# Side-chain changes in an antibody Fv against a tail protein

The binder, an antibody Fv, covers a surface of the tail protein formed by a helix near the N terminus, the loop and strand that follow it, and parts of neighbouring helices. The surface mixes hydrophobic side chains with charged ones.

Target sequence: MIFSDILNFMDGEAVKLGLPIYFGDNYTVNEMVNDISGMFLTFDIPDGGMSKLPPATRKYNVVLQCLDKSYYMEDNAAELDTLVRTDLALNKLMSTFVCHFEVDGLIFRKVQNIYDSKKSGWQVTFSVSDDLLNYG

Starting Fv: VH: QVQLVQSGAEVKKPGASVKVSCKASGYNVTDYALHWVRQAPGQGLEWMGYIRPYSDSTKYNEKFKGKATMTSDTSASTAYMELSSLRSDDTAVYYCARMDYGTSDSSTYWGQGTTVTVSS VL: DIVMTQSPSTLSASVGDRVTITCKASQSISGWLAWYQQKPGKAPKLLISDASRLASGVPSRFSGSGSGTEFTLTISSLQPDDFATYFCQQYDKAPPTFGQGTKLEIK

Co-folded model of the target and the binder:
Amino acid sequence: MIFSDILNFMDGEAVKLGLPIYFGDNYTVNEMVNDISGMFLTFDIPDGGMSKLPPATRKYNVVLQCLDKSYYMEDNAAELDTLVRTDLALNKLMSTFVCHFEVDGLIFRKVQNIYDSKKSGWQVTFSVSDDLLNYG
Amino acid sequence: QVQLVQSGAEVKKPGASVKVSCKASGYNVTDYALHWVRQAPGQGLEWMGYIRPYSDSTKYNEKFKGKATMTSDTSASTAYMELSSLRSDDTAVYYCARMDYGTSDSSTYWGQGTTVTVSS
Amino acid sequence: DIVMTQSPSTLSASVGDRVTITCKASQSISGWLAWYQQKPGKAPKLLISDASRLASGVPSRFSGSGSGTEFTLTISSLQPDDFATYFCQQYDKAPPTFGQGTKLEIK
């Protein structure tokens, strides 16, 4: 498993669910999502780690978000609806991801009213492990 | 309103090629993958692949690699599928579709279909 | 490829009947299954996603159930508009695959 395998798998799962996906950090994504009107995903791998002991492993730290239009401090019922819908979609995606990769350290966080275009939803962070002995 | 409008029916001879278009409206075509699905006369549905217009990335069902080529023109909000080296068993209705299974109000949007007839 | 097998291939029923159509997967697809309705000369219409979730605008007489390898579509009280062909589709693993169809005919 290599970095590109994680990217390709995530892209395929987004297509399976019919969700747009944007790769990048928050700065990069901010520009990409200005005109989107529906639910979408963001995906980043900002860093990682490596095991010192055999069999050597490499870890990739993943940040994945499912976001939609924010109604934060405008309409509490609409904001709750956004949070429920993004939670359900993110859980669908994660249910297949954890079956395909060795995943650890799952943390879910609510995010509200982020980006210039004002989005709310859920962020999940986790690590993905890889076995370095299989690299050619 | 999301709408997919496909090009009209085609009659072709074996060995020719055909390019089917799918024009999207009511949303930004770059944001969503478009799938192609075929249905031979009296038969079920077969998934052919998808294109992501944002990156022009494609995924093909192995059965159709070398037969189908999917492209897009995002400035025209249009996806294309070209079938090469046509044979009589390529006779089918070809659909483009957007499939949103990830939301609580799941929706799919289909073109009207394009009938391609291959006959000598 | 995951083979989706529907039964019956053809079903005759009358208005007001309760009908059930079955779909079996050749391997587990958890709950990643859709049901479609198709009328002659028309594109498929989504009825159910995620095995049991009713699509927007679909009448409540349609329902779906099942998980793993066996799934059912139920129409609780058949209406004249419901005479059509029905397909299941899995979207757990690529390539997504469809069942061969069940034609629902008027008795």

All structures and binding outcomes here come from a predictive model, and none is measured. Binder residues carry H: for the heavy chain or L: for the light chain, and target residues have no prefix. Numbering is sequential along each chain. Each step modifies the template, the best design so far.

Step 1. The changes are R to M at position H:52 and R to T at position L:53. H:R52 forms a salt bridge with D11 and rests against V15, while L:R53 lies near the like-charged K92. Predicted affinity falls sharply, and the variant has no reliable pose. Loss of the salt bridge is a plausible cause, though the two changes are not separated.

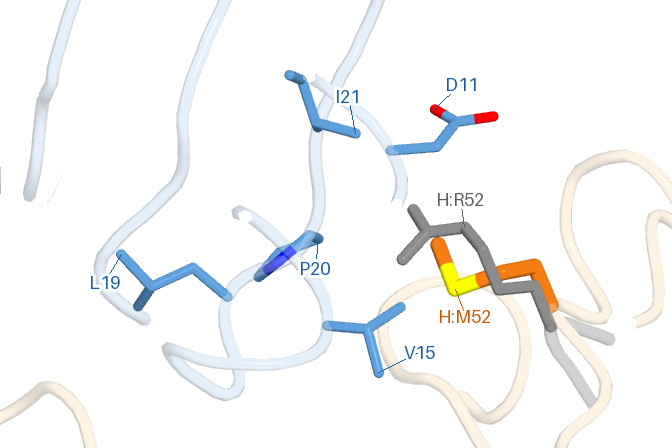
R to M at H:52, with the old side chain gray, the new one orange, and target residues including D11 and V15 blue. Each close-up shows one of several predicted models, with close polar atoms joined by dashes; a bond that most other predictions lack is treated as absent in the text.

Step 2. Y to R at position H:50 accompanies S to R at position H:104. The tyrosine lies against V15, and the serine grazes R85. The variant scores far below the template and cannot be placed with confidence. Arginine may suit neither the hydrophobic V15 nor the positive R85.

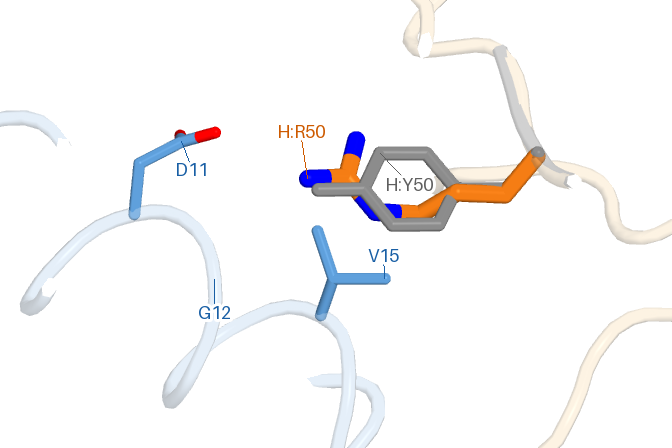
Y to R at H:50 near D11, G12 and V15, overlaid on the template's pose.

Step 3. T to M at position H:103 alters a CDR-H3 residue that contacts M39. Predicted affinity falls. The new contacts are uncertain, but the longer methionine may fit poorly where a compact threonine sits.

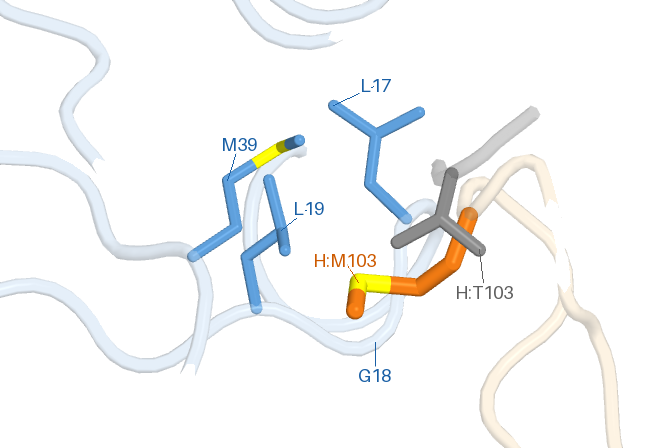
T to M at H:103, with L17, G18, L19 and M39.

Step 4. Y to R at position H:50, beside V15, is now paired with S to N at position H:104, at the edge of R85. The result scores far below the template, with no dependable pose. Two large losses share H:R50, which suggests that V15 prefers an aromatic neighbour, although that change is not tested alone.

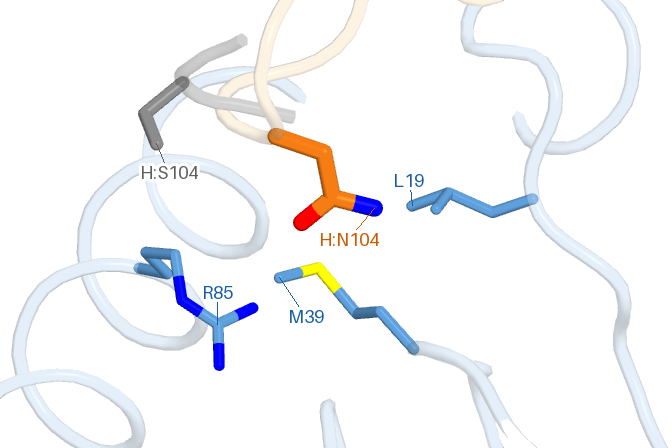
S to N at H:104 near L19, M39 and R85, overlaid on the template's pose.

Step 5. This step combines Y to I at position H:101 with W to K at position L:32. The backbone of H:Y101 hydrogen-bonds to K92 and the L17 backbone, and L:W32 covers L17, K92 and T96. Predicted affinity falls steeply, leaving the binding geometry unresolved. Lysine removes a broad ring and brings positive charge toward K92, while the branched isoleucine could disturb the loop backbone.

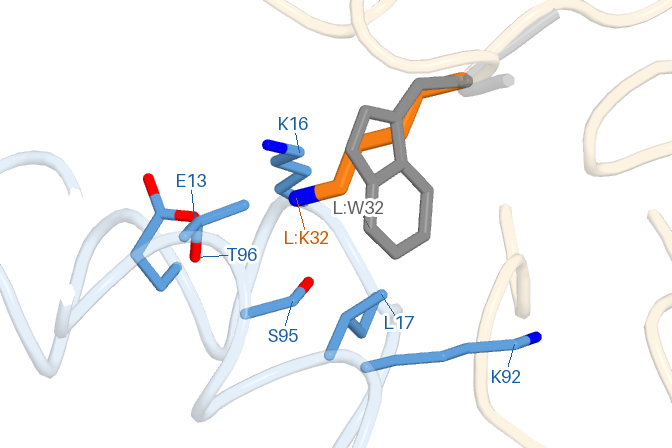
W to K at L:32 near K16, L17, K92 and T96, overlaid on the template's pose.

Step 6. R to K at position L:53 exchanges the positive side chain near K92. The variant scores level with the template and is not kept. H:Y50 gains a hydrogen bond to D11, but the lysine still places like charges together, which probably leaves this site much as before.

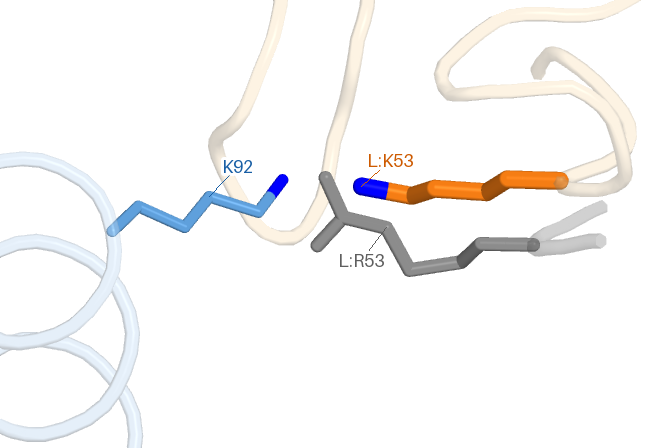
R to K at L:53, beside K92.

Step 7. The changes are D to Q at position H:31 and D to N at position L:92. H:D31 contacts P20 and I36 and hydrogen-bonds to Y22, while L:D92 holds K16 through a salt bridge and a backbone hydrogen bond. Predicted affinity falls, and no trustworthy pose emerges. Each change removes a negative charge from the interface, so either could be responsible.

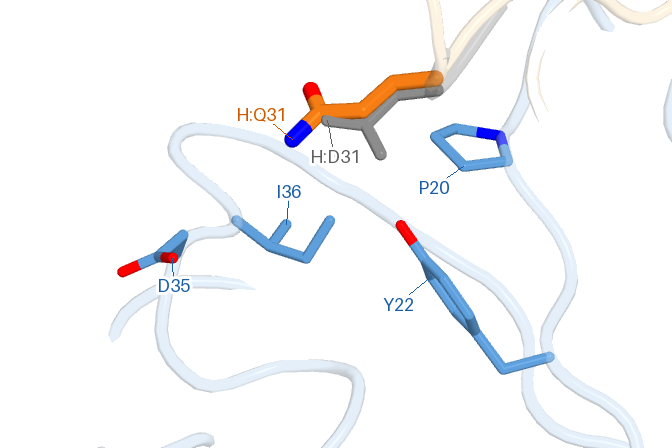
D to Q at H:31, with P20, Y22, D35 and I36.

Step 8. R to I at position H:52 and D to E at position L:92 alter the salt-bridge partners of D11 and K16, respectively. This design scores far below the template, and its contacts cannot be assigned. Glutamate keeps its charge whereas isoleucine cannot pair with D11, making H:52 the likelier source of the loss.

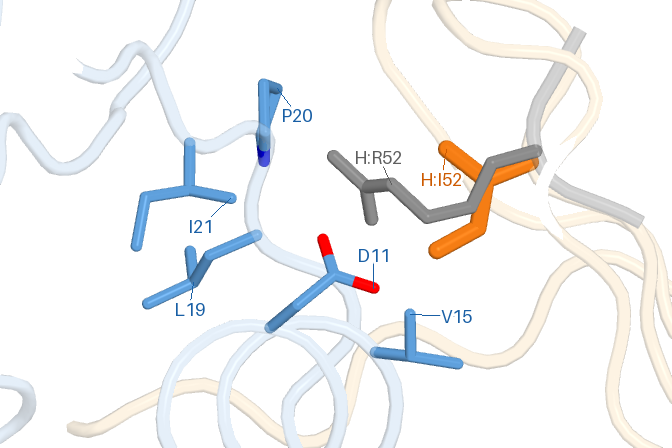
R to I at H:52 near D11, V15 and L19, overlaid on the template's pose.

Step 9. Y to F at position H:32, which contacts P20, comes with R to K at position H:52, the partner of D11. Predicted affinity falls a long way, and the pose is uncertain. Positive charge alone may be insufficient at H:52, where arginine offers more reach and more hydrogen-bond donors. Loss of the tyrosine hydroxyl could also contribute.

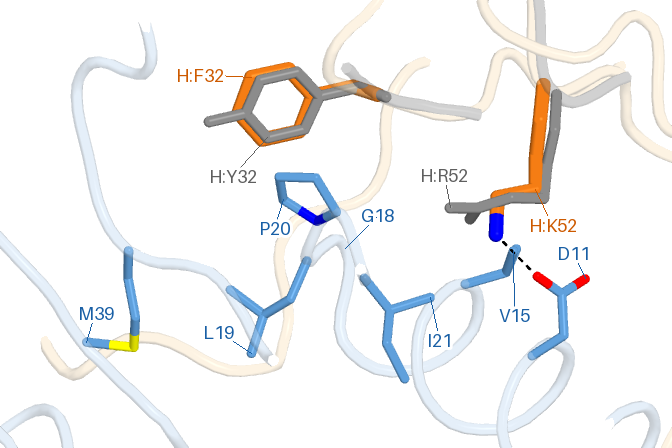
R to K at H:52 and Y to F at H:32, with target residues including D11, V15 and P20.

Step 10. P to Y at position L:96 replaces a CDR-L3 residue that has no consistent target contact. Predicted affinity rises, and the variant becomes the template. L:Y96 lies against K16, suggesting that the larger ring spans a gap that proline leaves open.

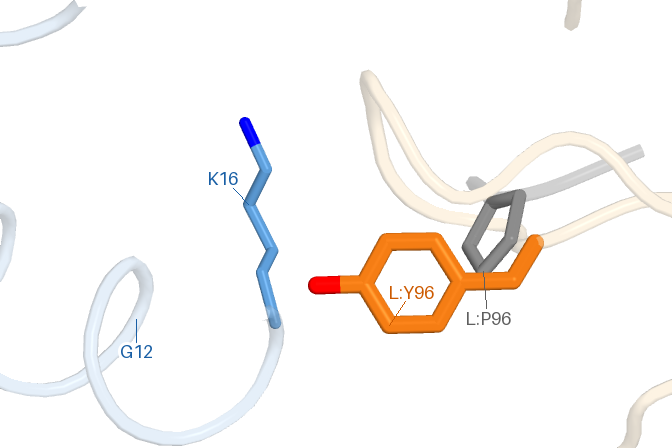
P to Y at L:96, with G12 and K16.

Step 11. D to Y at position H:31 is combined with D to S at position H:100. The first aspartate contacts P20 and I36 and bonds to Y22, and the second brushes L17 and G18. The variant scores below the template. H:Y31 meets P20, Y22 and I36 but loses the hydrogen bond, while H:S100 gains one to the G18 backbone. The bond to Y22 may be worth more than these additions.

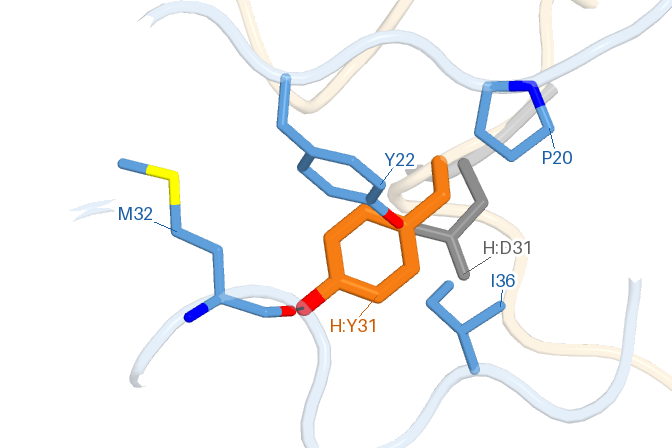
D to Y at H:31, with P20, Y22, M32 and I36.

Step 12. CDR-H3 receives T to N at position H:103 and S to P at position H:106. The threonine contacts M39, and the serine has no regular partner. Predicted affinity is essentially unchanged, so the template stays. H:N103 only skims L17 and H:Y101 loses its backbone bond to L17, but H:S104 gains a hydrogen bond to R85. These shifts may offset one another.

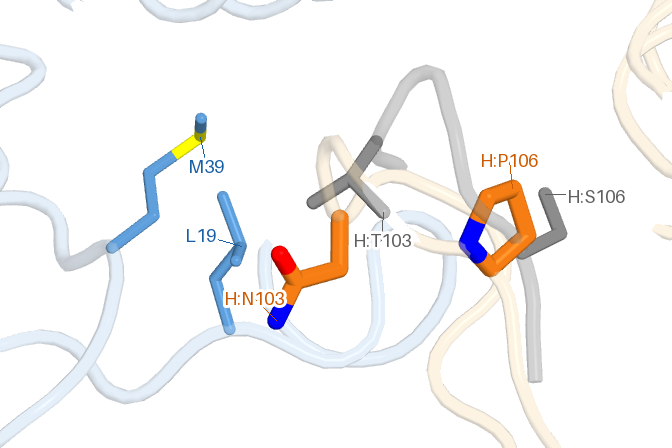
T to N at H:103 and S to P at H:106, with L19 and M39.

Step 13. Y to W at position H:54 enlarges a CDR-H2 ring that lightly touches I21, F23 and M32. The design scores below the template. Tryptophan makes no persistent contact, perhaps because its double ring cannot settle where tyrosine does.

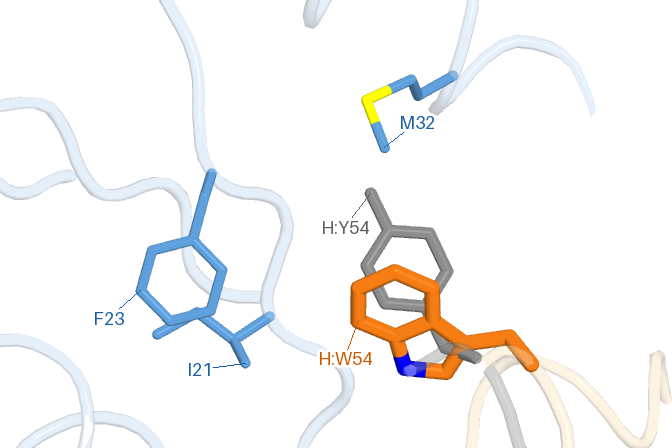
Y to W at H:54, with I21, F23 and M32.

Step 14. R to N at position L:53 removes the positive charge near K92. Predicted affinity holds steady, and the change is not kept. Asparagine has no lasting target contact, and the result suggests that any repulsion from K92 costs little.

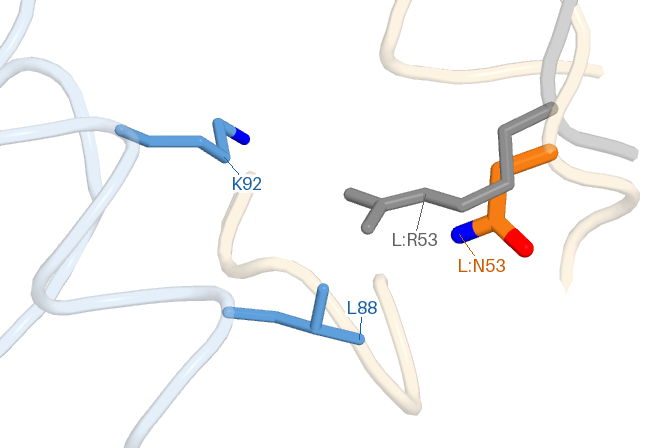
R to N at L:53, with L88 and K92.

Step 15. D to Y at position H:100 replaces a residue in marginal contact with L17 and G18. The variant scores about the same as the template, which is retained. Tyrosine also reaches L19 and M39, and L:D50 now presses against K92. The ring's contacts all remain glancing, which may explain why the extra bulk adds little.

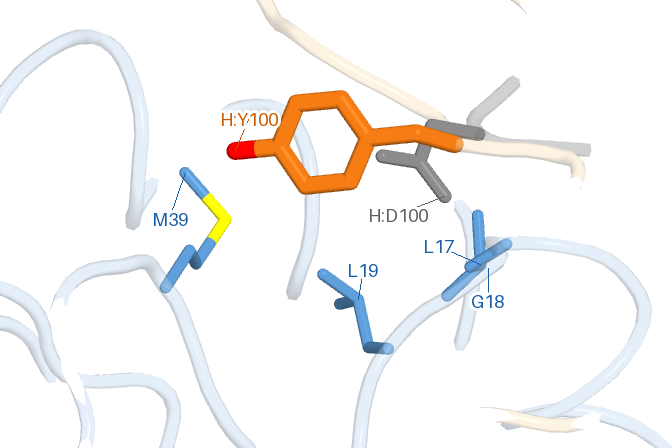
D to Y at H:100, with L17, G18, L19 and M39.

Step 16. T to N at position H:30 is paired with S to F at position H:55. Neither original residue touches the target consistently. The variant scores above the template and replaces it. H:F55 nestles against D11, I21, F23 and F43, while H:N30 still has no stable contact. H:D31 adds packing with Y22, H:Y54 with I21, and H:R52 bonds to the L19 backbone. Packing is lost between H:R52 and D11, H:T103 and M39, and L:Y96 and K16. Covering the hydrophobic patch with phenylalanine is the likeliest benefit, though no variant isolates it.

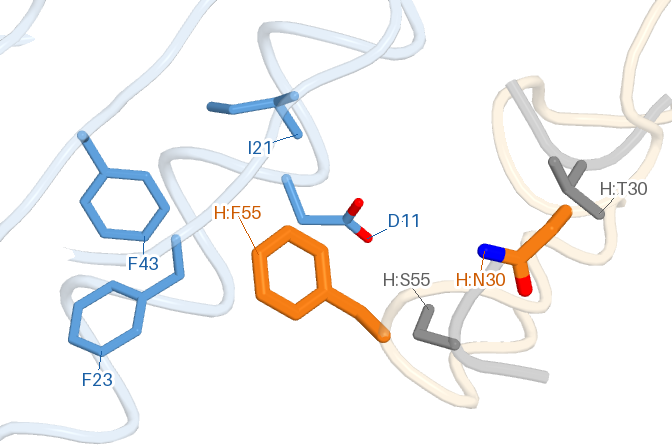
S to F at H:55 and T to N at H:30, with D11, I21, F23 and F43.

Step 17. D to N at position L:92 neutralizes the salt-bridge partner of K16. Predicted affinity stays about the same, and the template stands. The backbone hydrogen bond survives, while the salt bridge and the packing of H:Y54 against M32 disappear. The charge thus seems dispensable, which points to H:31 as the cause in step 7, although the template differs.

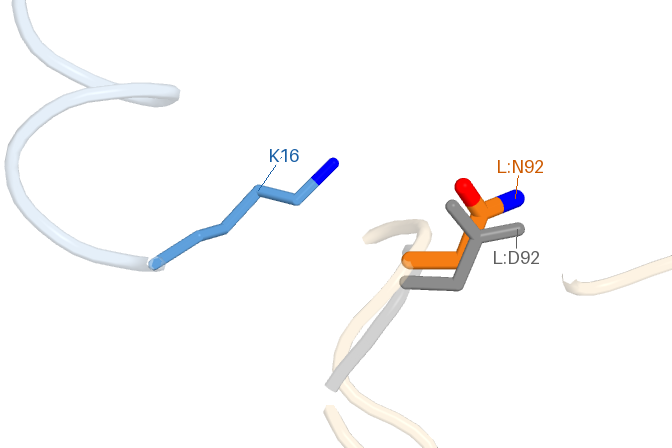
D to N at L:92, beside K16.

The best design is that of step 16, carrying P to Y at L:96, T to N at H:30 and S to F at H:55. It scores far above the starting Fv, and its interface is predicted with moderate confidence.

Final Fv: VH: QVQLVQSGAEVKKPGASVKVSCKASGYNVNDYALHWVRQAPGQGLEWMGYIRPYFDSTKYNEKFKGKATMTSDTSASTAYMELSSLRSDDTAVYYCARMDYGTSDSSTYWGQGTTVTVSS VL: DIVMTQSPSTLSASVGDRVTITCKASQSISGWLAWYQQKPGKAPKLLISDASRLASGVPSRFSGSGSGTEFTLTISSLQPDDFATYFCQQYDKAPYTFGQGTKLEIK

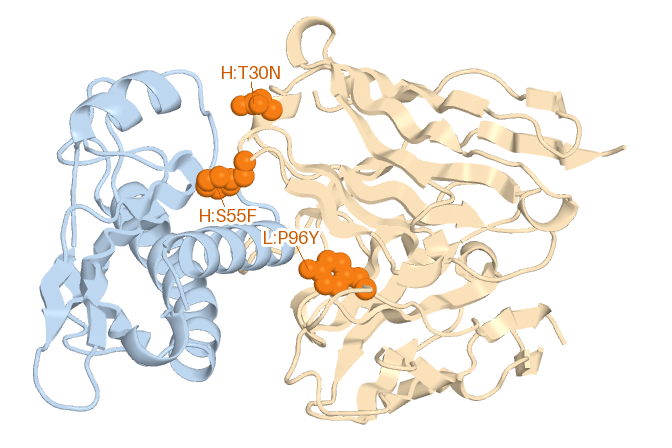
The final complex, with the target pale blue, the binder pale orange, and side chains that differ from the start as orange spheres.

The predictions favor a binder anchored by CDR-H2, with arginine at H:52 pairing with D11, tyrosine at H:50 against V15, and tyrosine at H:54 and phenylalanine at H:55 over the hydrophobic patch around I21 and F23. Around this core, they favor aspartate at H:31 for its bond to Y22, tryptophan at L:32 across L17, K92 and T96, and tyrosine at L:96, although its K16 contact does not persist in the final model. The backbone of H:101 and H:102 also bonds to L17.

The charges at L:53, L:92 and H:100 appear to matter little. The single changes to avoid are methionine at H:103 and tryptophan at H:54. On the evidence of paired changes, the predictions also disfavor replacing H:R52, even with lysine, replacing H:D31, or exchanging the rings at H:50 and L:32 for positive side chains.